# Mutating a minibinder against ribosomal RNA small subunit methyltransferase G

The target is ribosomal RNA small subunit methyltransferase G from Halarsenatibacter silvermanii.

Target sequence: MIIALQEEFRLLKEGADLIGISLSRQNLENMISFLELLQRRNRRKNLIGTKGSQKIIIRHFLDCLAPLSLESIPSGGPVLDIGSGAGLPGFLWSLARPDIDFYLLDSRQSRIDFIRSSVNKLDIHNCFPIAERAEILGDDPDFREKFNFVTARAVARAGVVLEYALPLVRVSGQVGLYKGPNYREELKTAAGVAEKMGGSEIIVRKIDVPYLEEERYFLISKKVEKTPERFPRSVGVPEKRPL

Starting binder sequence: HATPAQTRAQIERARMFLLNWVHTEVTDAFREYGDPGLRLLAKRRIRAQIGEKVAAFAREKRWSGRDARALREGLERYLDRLFARLAREARARQ

Co-folded model of the target and the binder:
Amino acid sequence: MIIALQEEFRLLKEGADLIGISLSRQNLENMISFLELLQRRNRRKNLIGTKGSQKIIIRHFLDCLAPLSLESIPSGGPVLDIGSGAGLPGFLWSLARPDIDFYLLDSRQSRIDFIRSSVNKLDIHNCFPIAERAEILGDDPDFREKFNFVTARAVARAGVVLEYALPLVRVSGQVGLYKGPNYREELKTAAGVAEKMGGSEIIVRKIDVPYLEEERYFLISKKVEKTPERFPRSVGVPEKRPL
Amino acid sequence: HATPAQTRAQIERARMFLLNWVHTEVTDAFREYGDPGLRLLAKRRIRAQIGEKVAAFAREKRWSGRDARALREGLERYLDRLFARLAREARARQ
């Protein structure tokens, strides 16, 4: 571990302890190495000083990890992360739970290339990026309703994300969505979409993210029935014409 | 000795891993090659590699020939379906 990131390691460890999740030294070291890869990707801006790294840990890493403190989140794999971007939350979850297989979905090839490079550089064996549209996977018989847990962070409004996600969740599995306080404005629509997709009523869990002043929530629906075959609708339709 | 339930779980895990591998290889071929003939050669190579990878899993985990064959054939059907979709999309962009 590089001396320049010792404070970041300590912050991450303290935050994980406050969240109440158990991370081994190896888990923490891998997360710090991933932090370095993320900062290096933004090379044009130079490496930000200690404050920039600490901001990433608080606003992204701890935010991403916090739902893992909830009972049975995730209860097992395979897990899918829709719109994973640079690998948040999916890559971090895979580092925290090396016993579970994680699939990281994003339609943008450049995002998936970065995740793939990170997987190779850190020698990670349980993290599998895939460059594809969620609607395509949700309609494909080899992927439809095959995931035990599906998560998404900062992708779209909850109703849209639920149409992407629930077709991919197996019966008895779950979907968990990261939201801020504005989730209240979306909840009625989201509940309606969840019901249409075979999901349960939405359970809302307030999440305490260490050192973060903004309110965070995790919206959970259990898959209780198969999703009707007419869903997900064609590529682009869920976003353009939300249910 | 793996139980039937444990064997089913091993096969499902391998299937998901190999589906992702197939998706990556086919997508990479379409990005690298514009020529339809080279894409078809890549498809043939990927099909052969499916057989090799399934056989390696089956040896390591001691799966029956029937289970290995079912996995291989399922992956080959996925390969065909994915390739056909990407080929159609590539033609539509012309």
């Amino acid at each position: 571990m590089i001396i320049a990131l010792q404070e970041e390691f300590r912050l991450l460890k303290e935050g994980a302890d406050l969240i109440g999740i158990s991370l081994s030294r190896q888990n923490l070291e891998n997360m710090i190495s991933f932090l370095e890869l993320l900062q290096r990707r933004n090379r044009r801006k130079n490496l930000i000083g200690t404050k920039g790294s600490q901001k990433i840990i608080i606003r992204h890493f701890l935010d991403c990890l916090a739902p893992l403190s909830l009972e049975s989140i995730p209860s097992g794999g395979p897990v899918l992360d829709i719109g994973s971007g640079a690998g948040l939350p999916g890559f971090l979850w895979s580092l925290a739970r090396p016993d579970i297989d994680f699939y990281l979905l994003d339609s943008r090839q450049s995002r998936i290339d970065f995740i793939r490079s990170s997987v190779n550089k850190l020698d990670i064996h349980n993290c599998f990026p895939i460059a594809e549209r969620a609607e395509i996977l949700g309609d494909d018989p080899d992927f439809r309703e095959k995931f035990n847990f599906v998560t998404a962070r900062a992708v779209a409004r909850a109703g849209v994300v639920l149409e992407y996600a629930l077709p991919l969740v197996r019966v008895s599995g779950q979907v968990g969505l990261y939201k801020g306080p504005n989730y209240r404005e979306e909840l009625k629509t989201a509940a309606g979409v969840a019901e249409k997709m075979g999901g349960s009523e939405i359970i809302v869990r307030k999440i305490d993210v260490p050192y973060l002043e903004e309110e965070r929530y995790f919206l959970i629906s259990k898959k209780v029935e198969k999703t009707p075959e007419r869903f997900p609708r064609s590529v682009g339709v869920p976003e353009k014409r939300p249910l | 000795h793996a139980t039937p339930a444990q064997t089913r779980a091993q096969i499902e895990r391998a299937r998901m891993f190999l589906l992702n591998w197939v998706h990556t290889e086919v997508t990479d071929a379409f990005r690298e090659y514009g020529d339809p003939g080279l894409r078809l050669l890549a498809k043939r190579r990927i099909r052969a590699q499916i057989g090799e990878k399934v056989a390696a899993f089956a040896r390591e985990k001691r799966w029956s020939g029937r289970d290995a064959r079912a996995l291989r054939e399922g992956l080959e059907r996925y390969l065909d379906r994915l390739f056909a979709r990407l080929a159609r999309e590539a033609r539509a962009r012309q």

All structures and binding changes described here are computed predictions, not experimental observations.

## Phe17Arg

The starting binder is our first reference. Its Phe17, in helix 1, rests against target Phe128 and makes a backbone hydrogen bond with target Tyr103. How would you describe the impact of Phe17Arg on binding?

Positive, the model predicts, and this candidate becomes the reference. Arginine keeps both contacts and adds a salt bridge to target Asp101, while binder Asn20 gains contact with Phe128. Either addition might contribute, so the charge alone cannot be credited.

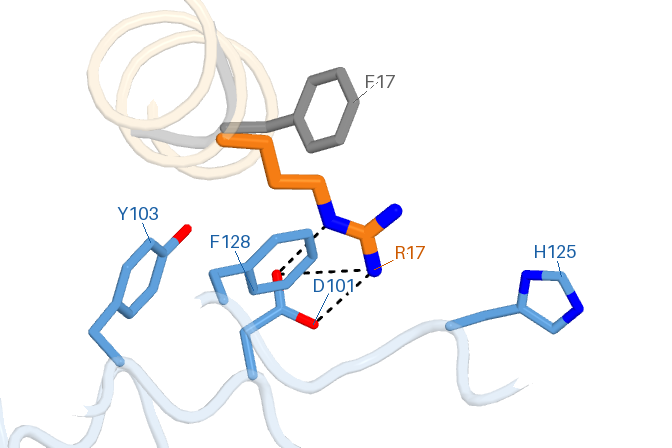
Phe17Arg beside target Asp101, Tyr103, His125 and Phe128, with the old side chain gray, the new one orange and target residues blue. Dashes in these pictures mark polar contacts in a single prediction; a bond that most other predictions lack is treated as absent in the text.

## Arg31Met

Binder Arg31, in helix 1, touches target Gln109 and pairs with Asp113, but also sits near the like-charged Arg116. Should you expect Arg31Met to boost binding?

No, a decline is predicted, and the reference stays. Methionine only grazes Gln109, and the salt bridge disappears. Contacts also shift elsewhere, with binder Tyr78 leaving target Asp140 and several others forming, so the lost bridge is not a clear explanation.

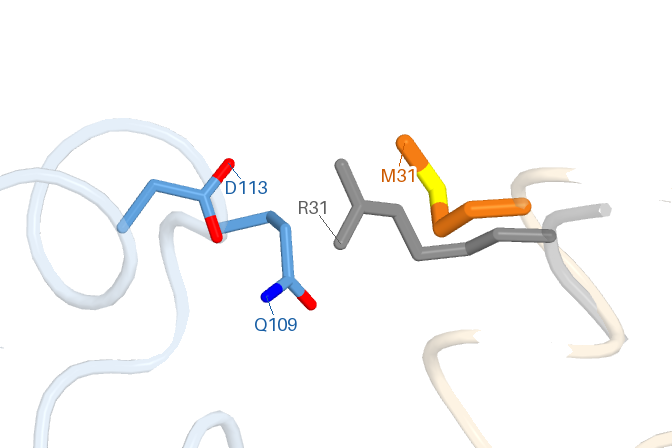
Arg31Met with target Gln109 and Asp113.

## Asp28Glu

Binder Asp28, in helix 1, makes only glancing contact with target Arg116. Is lengthening it with Asp28Glu harmful or helpful to the complex?

Neither: predicted binding is about level, and the mutation is dropped. Glutamate ends up near another negative charge, target Asp113, while binder Thr24 gains a hydrogen bond to Arg116. These effects may cancel.

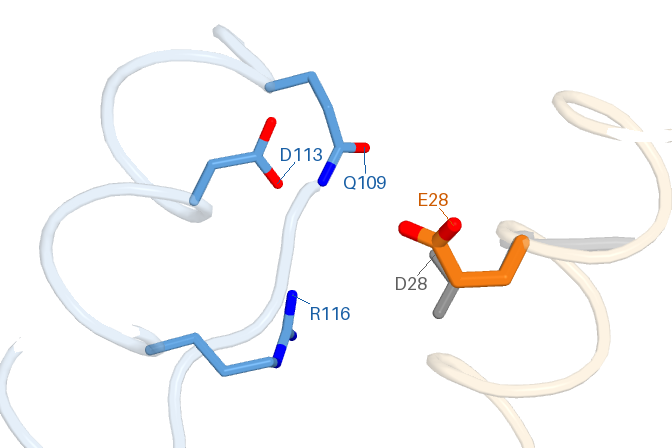
Asp28Glu with target Gln109, Asp113 and Arg116.

## Tyr78Arg

Binder Tyr78, in helix 3, lies against Asp140, Asp142 and Phe143 in a target loop. Is it true or false that Tyr78Arg changes binding very little?

False; predicted binding deteriorates, so tyrosine stays. Arginine forms salt bridges with both aspartates and still touches Phe143, but binder Arg81 loses contact with target Pro141, and binder His23 trades its hydrogen bond to Glu132 for other contacts. The loop may suit a flat ring better than another charge, especially as binder Arg81 already pairs with both aspartates.

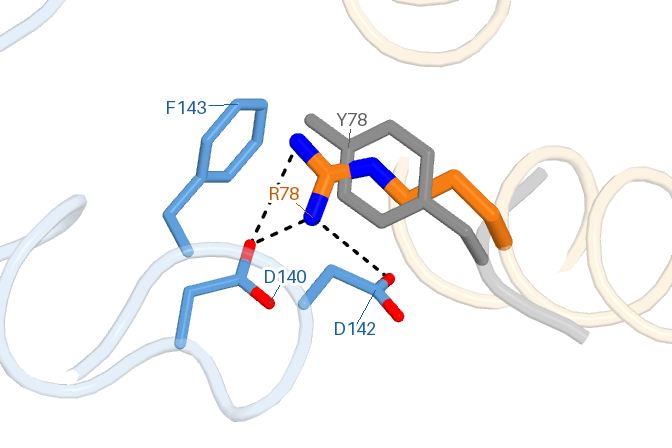
Tyr78Arg with target Asp140, Asp142 and Phe143.

## Arg85Lys

Binder Arg85, in helix 3, forms a salt bridge with target Glu132. What impact would Arg85Lys have on binding?

A negative one, by prediction, and the reference stands. Lysine touches target Ile136 but does not pair with Glu132, and binder Arg31 loses its bridge to Asp113. Keeping the charge is apparently insufficient: arginine's longer reach and forked tip probably matter.

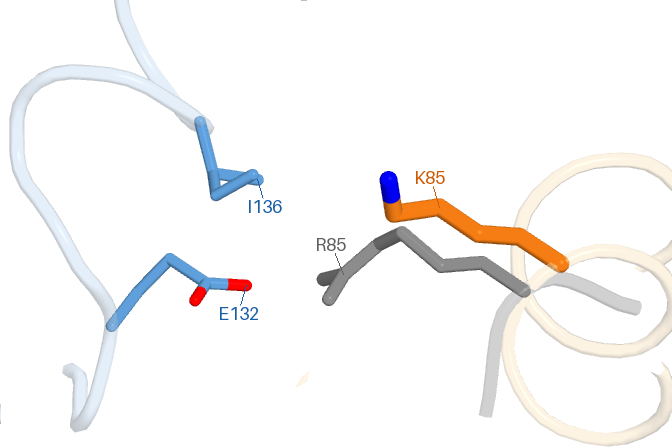
Arg85Lys with target Glu132 and Ile136.

## Asn20His

Binder Asn20, in helix 1, sits against the rings of target Tyr103 and Phe128. Would you expect Asn20His to strengthen binding?

Yes, a boost is predicted, and the new reference carries Phe17Arg+Asn20His. Histidine keeps both ring contacts and adds a hydrogen bond to the backbone of target Pro129. Binder Asp28 also gains a salt bridge to Arg116, while Tyr78 loses contact with Asp140. A bulkier side chain plausibly fills this largely hydrophobic patch better.

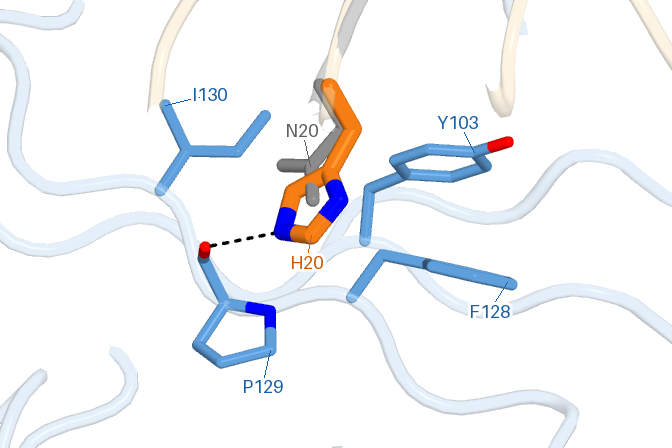
Asn20His with target Tyr103, Phe128, Pro129 and Ile130.

## Arg13Leu

Binder Arg13, in helix 1, leans on target Asp101 and forms a salt bridge with it. Does Arg13Leu help or harm the complex?

It is computed to be roughly neutral and is not kept. Leucine scarcely reaches Asp101. Binder Arg17 also pairs with that aspartate, which may make the bridge from position 13 dispensable.

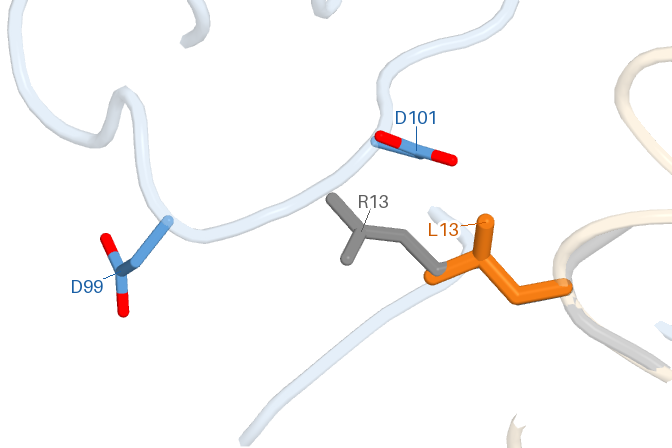
Arg13Leu with target Asp99 and Asp101.

## Arg17Ile

Binder Arg17 pairs with target Asp101, touches Phe128 and makes a backbone hydrogen bond with Tyr103. True or false: Arg17Ile leaves binding much like that of the reference?

True, according to the model, and arginine stays. Isoleucine loses the salt bridge but retains the other two contacts. The bridge is therefore not essential in this reference, and the contacts do not fully explain arginine's earlier advantage over phenylalanine.

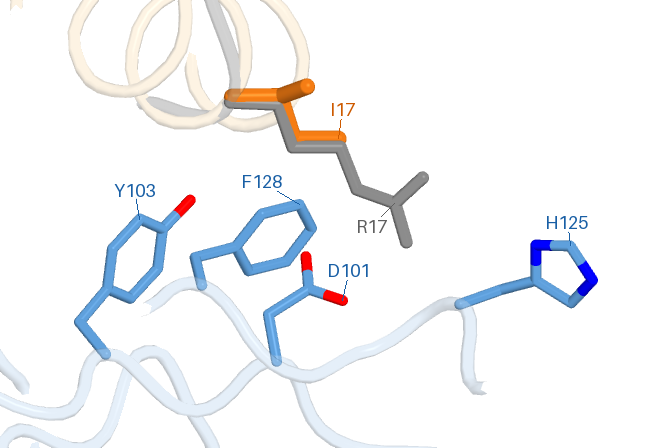
Arg17Ile with target Asp101, Tyr103, His125 and Phe128.

## Thr24Gln

Binder Thr24, in helix 1, just brushes target Arg116 and Pro129. How would you rate the effect of Thr24Gln on binding?

Negligible, most likely, as predicted binding holds steady, and the reference is unchanged. Glutamine lies along Arg116 and hydrogen bonds to it. Such a bond may do little more than replace bonds both groups would make with water.

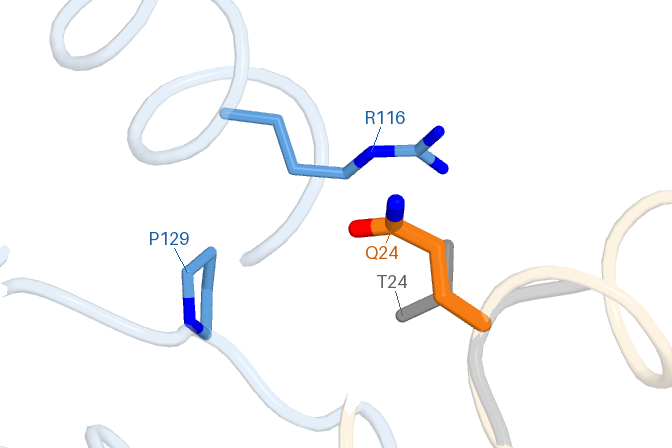
Thr24Gln with target Arg116 and Pro129.

## Glu76Tyr

Binder Glu76, in helix 3, has no lasting contact with the target. Should Glu76Tyr raise affinity?

No, the prediction is essentially unchanged, and glutamate stays. Tyrosine finds no stable partner either, presumably because this position lies outside the interface.

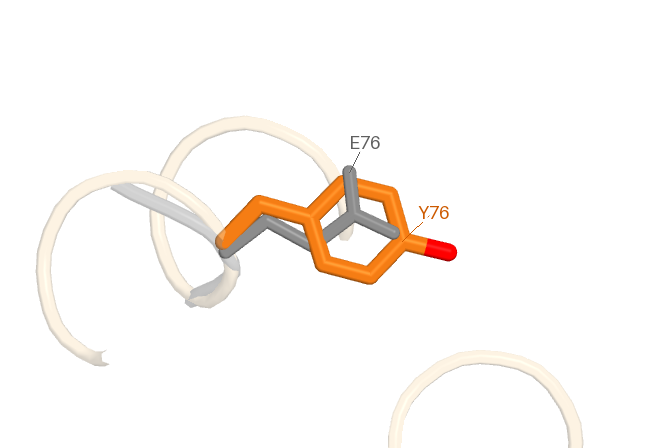
Glu76Tyr, with no target residue close enough to be drawn.

## Arg85Glu

In the current reference, binder Arg85 pairs with target Glu132 and also touches Ile136. Is Arg85Glu helpful or harmful?

Very harmful: a large drop is predicted, and the candidate is discarded. Glutamate holds neither contact, and binder Arg31 loses its bridge to Asp113. Reversing the charge probably turns attraction to Glu132 into repulsion, which would explain a greater cost than with lysine.

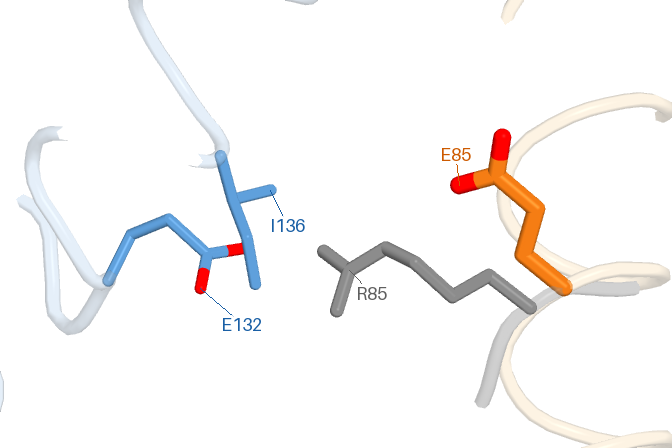
Arg85Glu with target Glu132 and Ile136.

## His20Ile

Binder His20 contacts target Tyr103 and Phe128 and hydrogen bonds to the Pro129 backbone. Is it true that His20Ile makes little difference to binding?

It is, in the model, so histidine remains. Isoleucine gives up the hydrogen bond but extends its contacts to target Ile130 and Phe143. Elsewhere, binder Met16 leaves Lys146, Arg17 loses its bond with Tyr103, and Asp28 parts from Arg116. Broader hydrophobic contact seems to compensate, suggesting more than one way to occupy this patch.

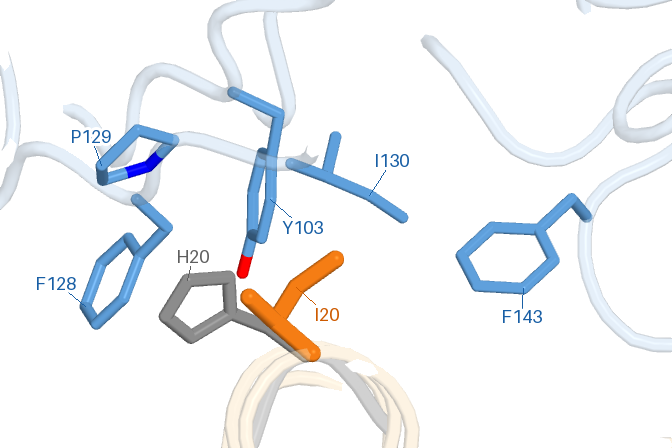
His20Ile with target Tyr103, Phe128, Pro129, Ile130 and Phe143.

## Arg31Phe

Binder Arg31 still touches target Gln109 and pairs with Asp113, close to Arg116. How would you describe the effect of Arg31Phe?

Predicted to be negligible, and the mutation is left out. Phenylalanine makes no persistent target contact, so the salt bridge is dispensable here. Methionine was tried in an earlier reference, and the contacts do not explain why the two replacements fare differently.

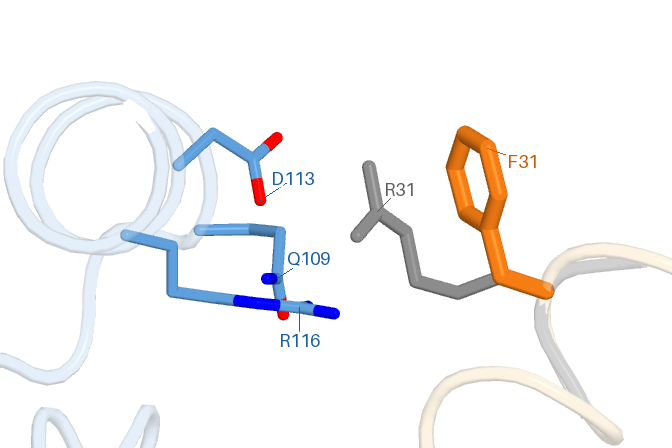
Arg31Phe with target Gln109, Asp113 and Arg116.

## Thr24Ser

Binder Thr24 remains in light contact with target Arg116 and Pro129. Would trimming it with Thr24Ser boost binding?

No, the model expects no real change, and threonine stays. Serine only skims Pro129. With both a longer and a shorter polar residue tolerated, this position probably contributes little.

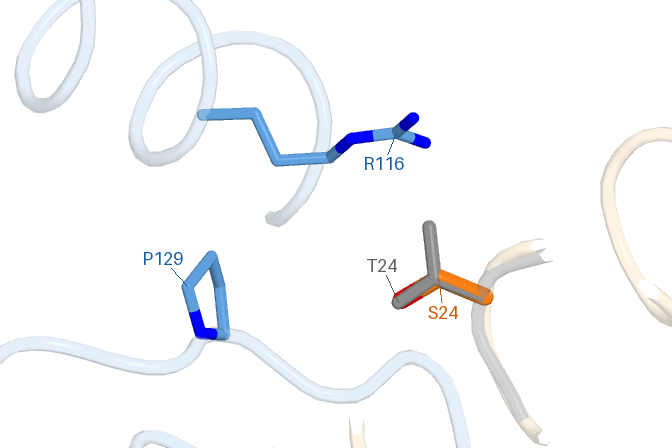
Thr24Ser with target Arg116 and Pro129.

## Arg85Leu

Binder Arg85 has both a charged partner, target Glu132, and a hydrophobic neighbor, Ile136. Does Arg85Leu harm or help the complex?

Harm is predicted, and arginine is retained. Leucine cannot form the salt bridge and hardly reaches Ile136. All three replacements lose the Glu132 pairing and fare worse, which suggests that this bridge matters.

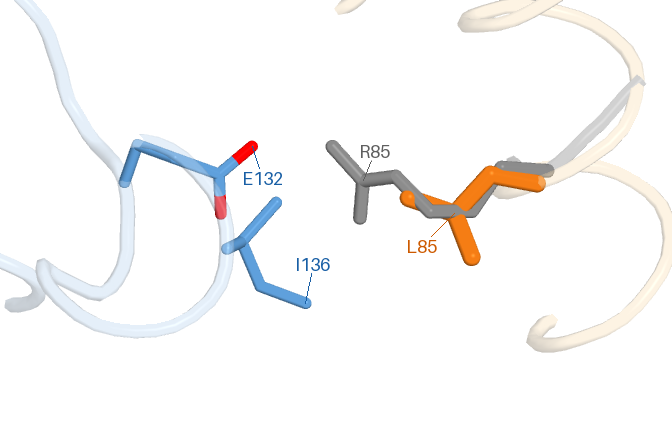
Arg85Leu with target Glu132 and Ile136.

## What the predictions favor

The best design carries Phe17Arg+Asn20His. It is predicted to bind far better than the starting binder, and its interface is modelled with confidence.

Final binder sequence: HATPAQTRAQIERARMRLLHWVHTEVTDAFREYGDPGLRLLAKRRIRAQIGEKVAAFAREKRWSGRDARALREGLERYLDRLFARLAREARARQ

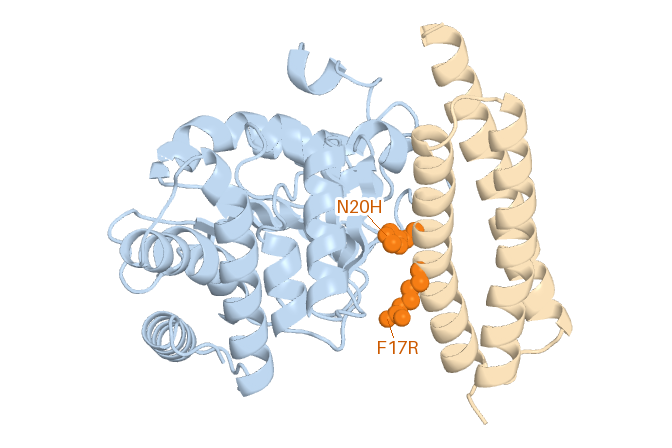
The whole final complex, with the target pale blue, the binder pale orange and side chains that differ from the start as orange spheres.

The predictions favor covering the target's hydrophobic patch around Tyr103, Phe128, Ile130 and Phe143 with binder helix 1. Position 20 does well with histidine or isoleucine, and position 17 with arginine or isoleucine. Binder Met16, Leu19 and His23 also cover this patch, while Arg15 and Arg81 pair with the acidic loop containing target Asp142, although none of these five is tested by mutation.

On helix 3, the predictions favor arginine at 85, facing target Glu132, and tyrosine at 78, against Asp142 and Phe143. Binder positions 13, 24, 28 and 76 tolerate the replacements tried, and position 31 gives mixed results.

The changes to avoid are lysine, leucine and above all glutamate at 85, arginine at 78 and methionine at 31. Extra salt bridges or hydrogen bonds do not by themselves ensure better predicted binding to this target.